Scientist: The site on our target, a Fido domain-containing protein from the Patescibacteria group, has a phenylalanine on a loop, beside helices lined with leucines and charged residues. The binder is a 63-residue minibinder.

The target sequence is MTSAKKTFQPVTLSGVCLIYELLHKNGFVSFPLTGGGKQKVDALVANINGSYFGVTPYETAELRAVAYLYFLIKDHPFTDGNKRTASLVFEVVCEMNSLKPNYQDFTLDALAVFIEKTREPDHQDVIRKLAKELFLKHEPERF

The starting binder, our first lead, is MSLRRLIAVLANWAYREYRRELERRGGKPTPEELREIYRKVAKFVENVEQFIRDNPDETITEQ

Modelled complex:
């Protein structure tokens, strides 16, 4: 009997936008979602979850979850609240995929500030290292 | 993911945000400040529940 392959449960464009709108309605972010912001989210969600001709840049649920956190901050889709929105989206996507990030050495808000301030050009390398730190004792299942 | 689990994630996140803001100003929150945090979290949860009721065809995850 072969084991079923693990399937990643993404937060969609609509999901990120709904989360942002909830934060705006409840005073956690100050500005409405813009059309340009929505388009940036569309692109980053597609790039995180894309698989073209057998190439999958983020091969595990752990890598994809960190990629949401990373690119929602780095691509800066919103006028304000990118770290806040990214942090909540990260927690939602982790819950959806039964991922249990370990915050012993870094709080999530400190991690978000680190991502915002880092100037490392190799985004995939940063994402891989962060995923290793957050999920240290877990061997990720590949898609 | 169930609605209950989603609401729990959102509520726990909101609690941490409100509490972190108070603790960043120094010291532990007073009992009055904690009660206000709980009230704000409860209102946030009501808003999430209302939003989901008003948008039954929309999902956070893939269709």
């Amino acid at each position: 009997m072969t084991s079923a392959k693990k399937t990643f449960q993404p937060v969609t464009l609509s999901g990120v936008c709904l989360i942002y709108e909830l934060l705006h309605k409840n005073g956690f972010v100050s500005f409405p979602l813009t059309g340009g912001g929505k388009q940036k989210v569309d692109a980053l969600v597609a790039n995180i979850n894309g698989s073209y001709f057998g190439v999958t840049p983020y091969e595990t649920a752990e890598l994809r979850a960190v990629a949401y956190l990373y690119f929602l901050i780095k691509d800066h889709p919103f006028t304000d609240g990118n770290k806040r929105t990214a942090s909540l989206v990260f927690e939602v996507v982790c819950e959806m995929n039964s991922l249990k990030p370990n915050y012993q050495d870094f709080t999530l808000d400190a991690l978000a500030v680190f991502i915002e301030k880092t100037r490392e050009p190799d985004h995939q390398d940063v994402i891989r290292k962060l995923a290793k730190e957050l999920f240290l004792k877990h061997e990720p299942e590949r898609f | 993911m169930s609605l209950r689990r989603l609401i729990a994630v959102l509520a726990n996140w909101a609690y941490r945000e409100y509490r972190r803001e108070l603790e960043r100003r120094g010291g532990k929150p007073t009992p009055e400040e904690l009660r206000e945090i709980y009230r704000k979290v409860a209102k946030f949860v009501e808003n999430v529940e209302q939003f989901i009721r008003d948008n039954p065809d929309e999902t956070i995850t893939e269709q």

Colleague: That is the target's Phe28. The structures and outcomes we discuss are a model's predictions, plausible but not measured.

Scientist: Take glutamate in place of the binder's Lys43, which sits on helix 2 with no steady target contact. Does that make it a weaker binder?

Colleague: No, predicted binding is unchanged, so the current lead stays. The glutamate finds no partner either, which probably explains why reversing the charge matters so little.

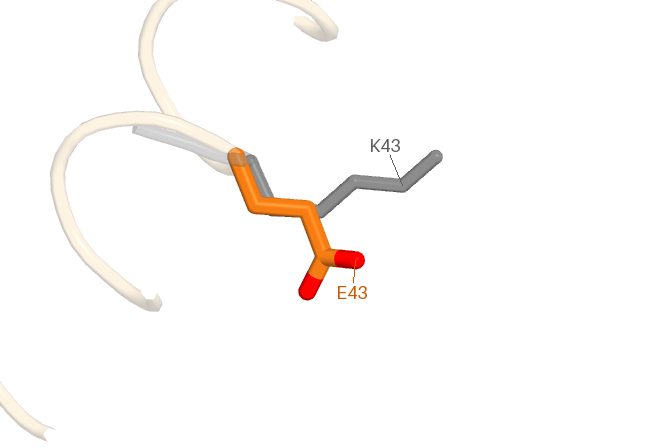
Glutamate in place of Lys43, with no target residue near enough to draw; close-ups show old side chains in gray, new ones in orange and target residues in blue. The close-ups each come from a single predicted structure, whose polar contacts are dashed; a bond that most other predictions lack is treated as absent in the text.

Scientist: The binder's Phe51, on helix 2, rests on the target's Leu18 and Leu22. With tryptophan in its place, is binding tighter or looser?

Colleague: Neither, in the model, and Phe51 stays. Tryptophan covers the same leucines, and the binder's Phe44 picks up Leu22. Either aromatic ring seems to suit this nonpolar patch.

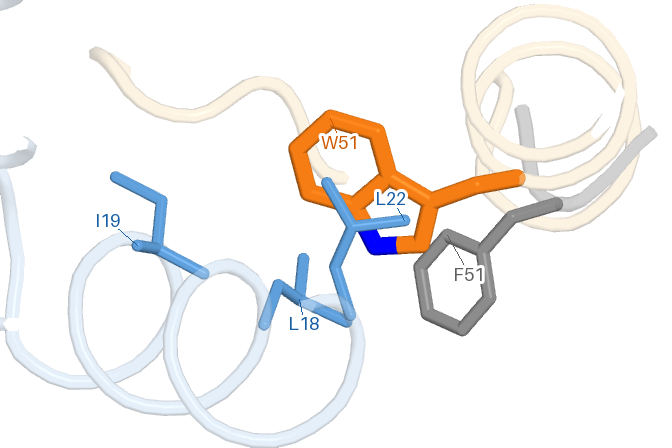
Tryptophan in place of Phe51, with the target's Leu18, Ile19 and Leu22.

Scientist: Now alanine in place of the binder's Tyr18, which lies against the target's Phe28 from helix 1. Gain, loss or wash?

Colleague: A large predicted loss, so we keep tyrosine. Alanine makes no lasting contact, and although the binder's Phe44 gains the target's Leu22, that doesn't compensate. A methyl group is presumably too short to cover Phe28.

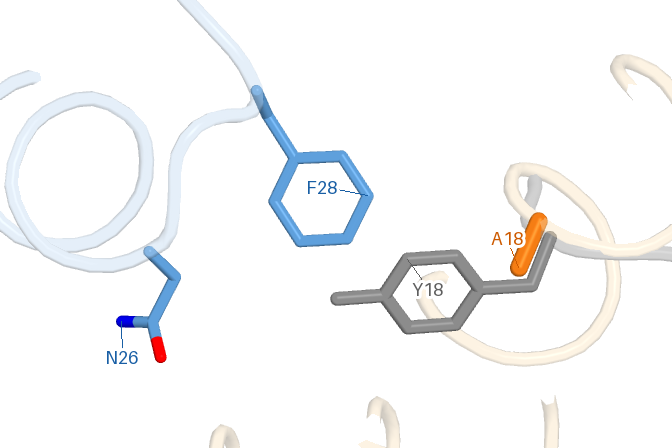
Alanine in place of Tyr18, with the target's Asn26 and Phe28.

Scientist: Consider aspartate in place of that same Tyr18, plus methionine in place of the binder's Phe44, which touches the target's Asn26 and Phe28 from helix 2. Is binding enhanced?

Colleague: No, it is predicted to diminish, and neither is kept. Methionine retains both contacts, but aspartate only grazes Phe28. The binder's Glu62 gains the target's Thr12, while its Leu6 loses the target's Val92. Losing the tyrosine ring again is a plausible cause, though this pair can't separate the replacements.

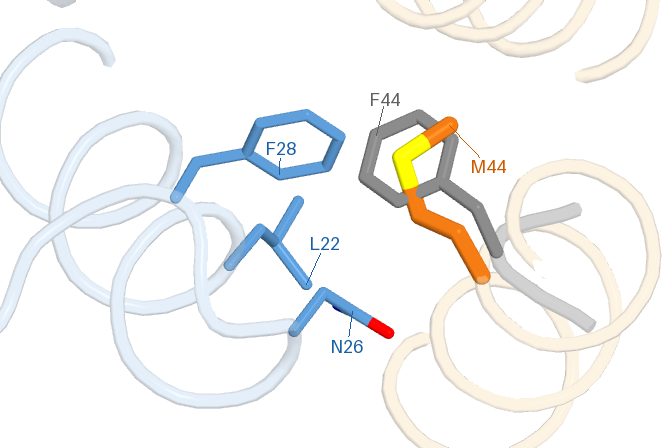
Methionine in place of Phe44, with the target's Leu22, Asn26 and Phe28.

Scientist: Thr61, in the binder's tail loop, just brushes the target's Met96. Does lysine in its place weaken binding?

Colleague: No, computed binding is about the same, and threonine stays. Lysine has no steady partner. The binder's Asp57 and Thr59 gain hydrogen bonds to the target's Ser14 and Thr12, respectively, without evident benefit.

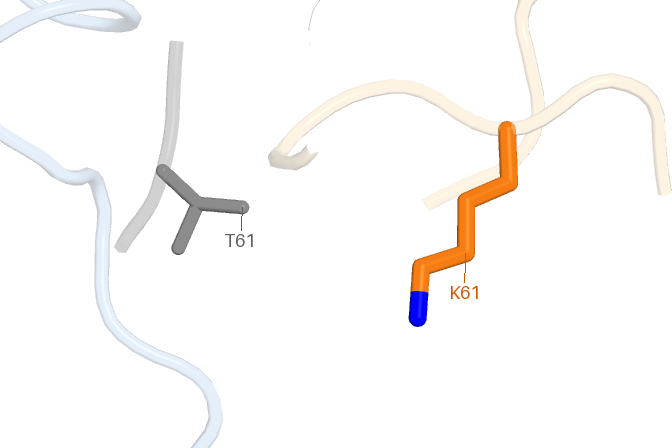
Lysine in place of Thr61, with the old binder laid onto the new pose and no target residue near enough to draw.

Scientist: Arg5, on the binder's helix 1, lies against the target's Glu95, forming a salt bridge and a hydrogen bond to its backbone. Is histidine in its place tighter or looser?

Colleague: Looser, by prediction, so arginine stays. Histidine hardly reaches Glu95. Being shorter and mostly uncharged, it probably can't serve both the carboxylate and the backbone.

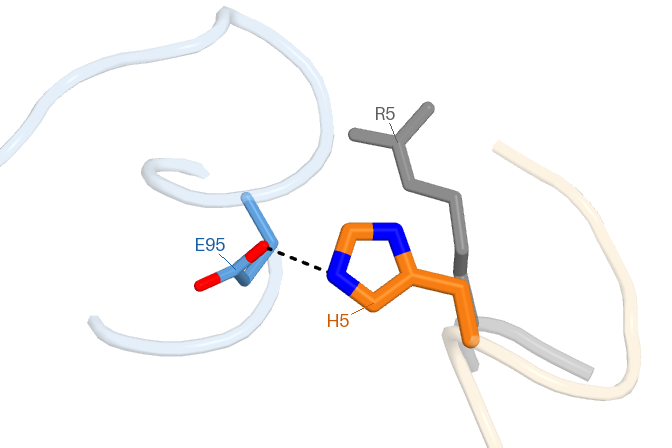
Histidine in place of Arg5, with the target's Glu95.

Scientist: Methionine in place of the binder's Arg24, a helix 1 residue with no regular target contact: gain, loss or wash?

Colleague: A predicted wash, leaving the current lead as it is. Methionine doesn't engage the target either, so this position appears to lie outside the interface.

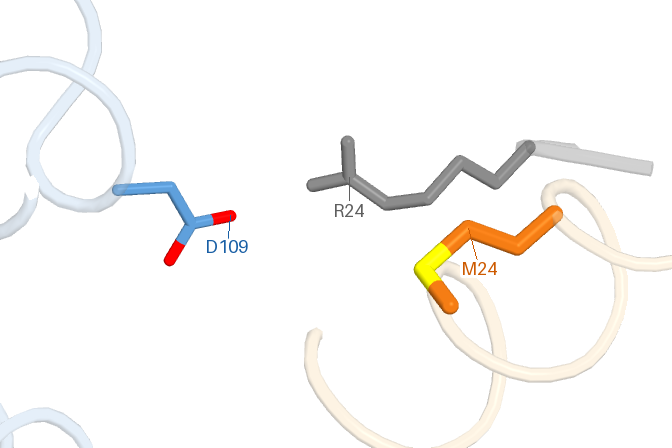
Methionine in place of Arg24, with the target's Asp109.

Scientist: Pair that methionine in place of Arg24 with leucine in place of Arg5, the binder's partner for the target's Glu95. Is binding enhanced?

Colleague: No, the model has it diminished, and we keep both arginines. Leucine scarcely meets Glu95 and methionine remains unengaged, though the binder's Glu62 reaches the target's Thr12. Since methionine alone is neutral, the likely cost is Arg5's lost charge and hydrogen bonding, as with histidine.

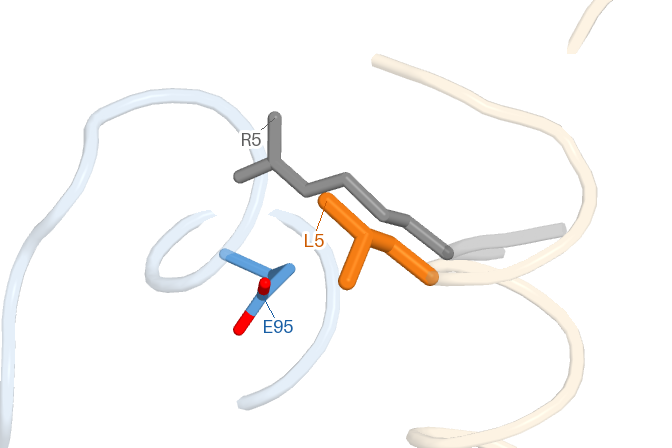
Leucine in place of Arg5, with the target's Glu95.

Scientist: The binder's Asn47, on helix 2, touches and hydrogen-bonds to the target's Asn26. Does aspartate in its place make a weaker binder?

Colleague: No, expected binding is unchanged, and asparagine stays. Aspartate keeps the hydrogen bond and adds a salt bridge to the target's Lys25. Perhaps that pairing only repays the cost of pulling the charges away from water.

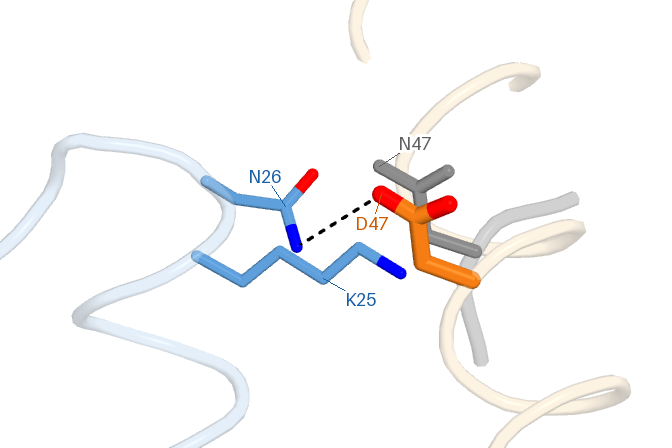
Aspartate in place of Asn47, with the target's Lys25 and Asn26.

Scientist: Take phenylalanine in place of the binder's Ala14, on helix 1 against the target's Phe28, with lysine in place of its Glu58, in the tail against the target's Leu18. Tighter or looser?

Colleague: Much looser in the prediction, so neither is kept. The new ring touches the target's Leu23 and Phe28, and the lysine forms a salt bridge with its Glu21. But the binder's Trp13 and Phe44 lose Phe28, and Arg5 stops packing against the target's Glu95. The ring may crowd its neighbours out, although neither replacement is tested alone.

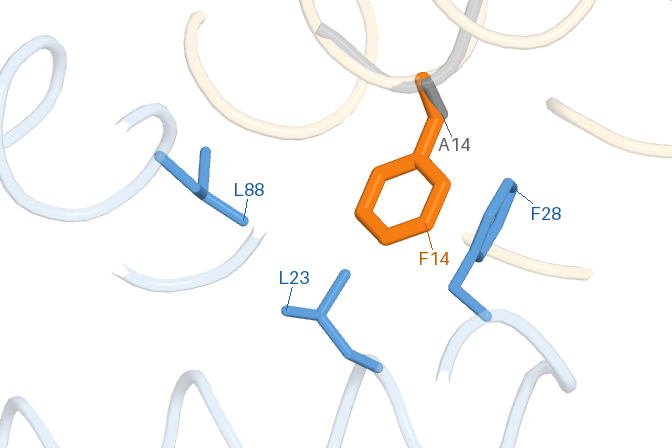
Phenylalanine in place of Ala14, with the target's Leu23, Phe28 and Leu88.

Scientist: Val9, on the binder's helix 1, nestles among the target's Glu91, Val92 and Glu95. Asparagine in its place: gain, loss or wash?

Colleague: A large computed loss, and valine stays. Asparagine keeps only Glu95. Despite the acids, this spot probably wants a nonpolar group against Val92 and the glutamates' carbon stems.

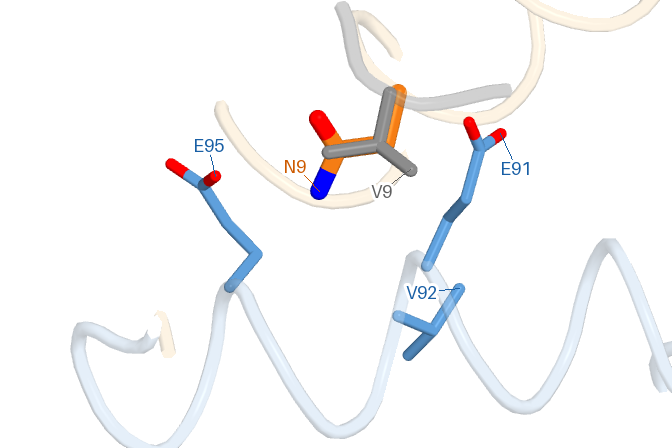
Asparagine in place of Val9, with the target's Glu91, Val92 and Glu95.

Scientist: The binder's Val48, on helix 2, sits against the target's Leu22. Is binding enhanced by serine in its place?

Colleague: Yes, it is predicted to be, and this variant becomes the current lead. Serine only skims the target's Leu22 and Asn26, while the binder's Trp13 gains a hydrogen bond to the target's Ser87. A smaller side chain may let the helices settle differently, but serine's own contacts don't explain the gain.

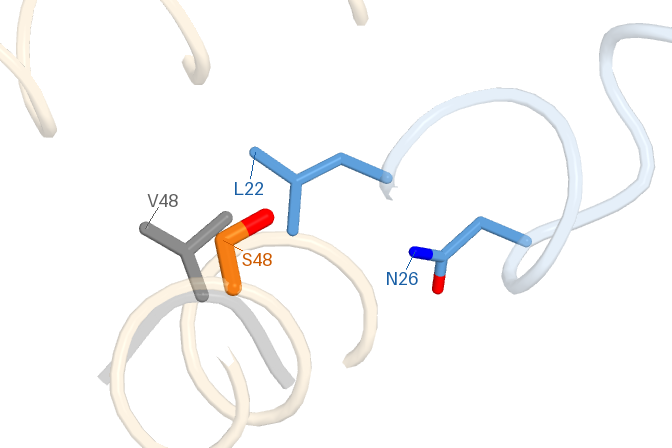
Serine in place of Val48, with the target's Leu22 and Asn26.

Scientist: Besides that bond, Trp13 on the binder's helix 1 touches the target's Leu23, Phe28, Arg84 and Leu88. Does threonine in its place weaken binding?

Colleague: Yes, predicted binding is far weaker, so tryptophan stays. The model can't place this variant reliably, so I can't describe new contacts. Threonine is presumably too small to fill the space that the indole both covers and hydrogen-bonds into.

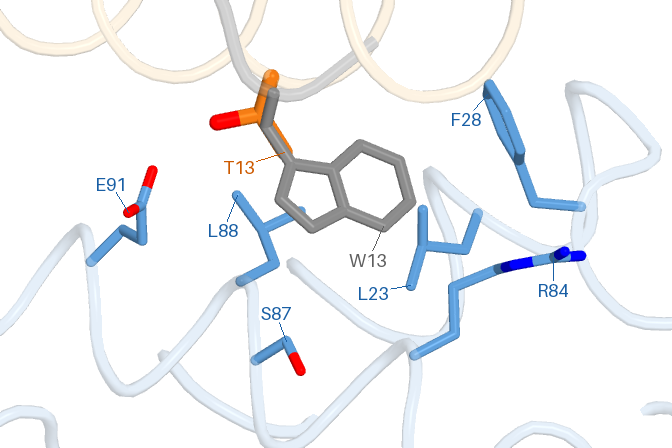
Threonine in place of Trp13, with the target's Leu23, Phe28, Arg84, Ser87, Leu88 and Glu91.

Scientist: On the binder's helix 1, Leu6 touches the target's Val92, and Glu17 forms a salt bridge with its Arg84. With phenylalanine in place of Leu6 and glutamine in place of Glu17, is binding tighter or looser?

Colleague: Tighter, according to the model, and both join Ser48 in the current lead. Phenylalanine keeps Val92 and extends to the target's Leu18. Glutamine gives up the salt bridge and lies against the target's Phe28. Broader coverage of nonpolar surface could be the reason, but neither replacement can be credited alone.

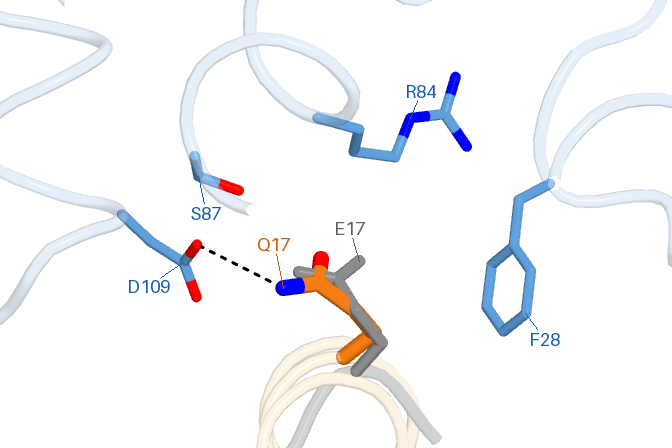
Glutamine in place of Glu17, with the target's Phe28, Arg84, Ser87 and Asp109.

Scientist: In the current lead, the tail's Glu58 has no steady target contact. Tyrosine in its place: gain, loss or wash?

Colleague: A predicted gain, and it is carried forward. Tyrosine lies on the target's Cys17 and Leu18. The binder's Thr59 backbone gains a hydrogen bond to the target's Thr12, and its Asn47 settles against the target's Lys25 and Asn26, while its Ile60 leaves the target's Gly15 and Ile19. The ring probably anchors the tail on a nonpolar patch that suits glutamate poorly.

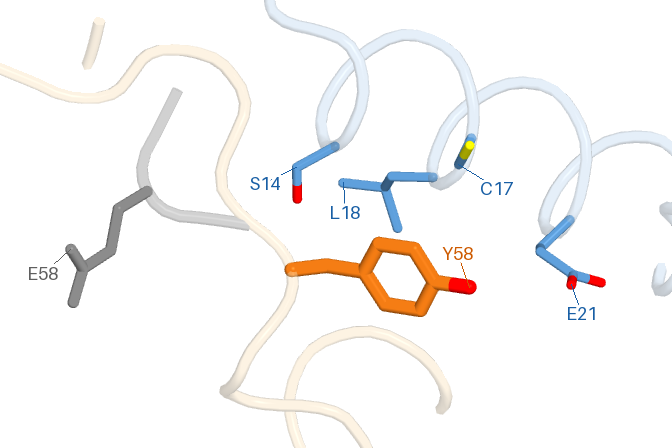
Tyrosine in place of Glu58, with the old binder laid onto the new pose and the target's Ser14, Cys17, Leu18 and Glu21.

Scientist: The binder's Lys43 now grazes the target's Asn26. Is binding enhanced by alanine in its place?

Colleague: No, the prediction is essentially unaltered, and lysine stays. Alanine also only grazes Asn26, and the binder's Asn47 stops packing against that residue. As with glutamate, this position seems too peripheral to matter.

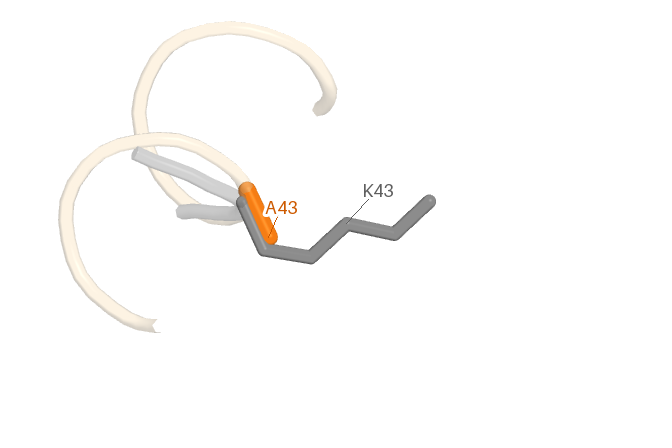
Alanine in place of Lys43, with no target residue near enough to draw.

Scientist: Which design comes out best overall?

Colleague: The one carrying Phe6, Gln17, Ser48 and Tyr58. It is predicted to bind far better than the starting binder, with a confidently modelled interface.

Its sequence is MSLRRFIAVLANWAYRQYRRELERRGGKPTPEELREIYRKVAKFVENSEQFIRDNPDYTITEQ

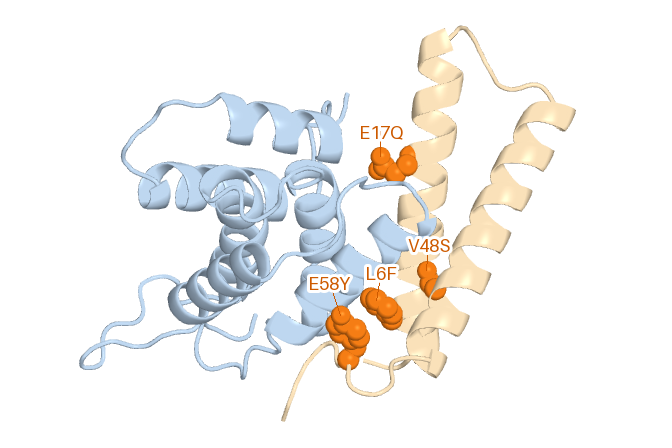
The final complex, with the target pale blue, the binder pale orange and side chains that differ from the start as orange spheres.

Scientist: So what does this target want from a binder?

Colleague: The predictions favor aromatic rings around the target's Phe28, especially the binder's Trp13, which also hydrogen-bonds to the target's Ser87, and its Tyr18. They favor a nonpolar valine at binder position 9, against the target's Val92, and arginine at position 5, for its Glu95.

Along the target's stretch from Cys17 to Leu22, they favor an aromatic at binder position 51, tyrosine at 58 and a small serine at 48. Phe6 and Gln17 are supported only as a pair, while binder positions 24, 43 and 61 tolerate the replacements tried.

They argue against shrinking the binder's Trp13 or Tyr18, making Val9 polar, removing Arg5's charge and, less certainly, adding bulk at Ala14. A new salt bridge is no assurance of better predicted binding here.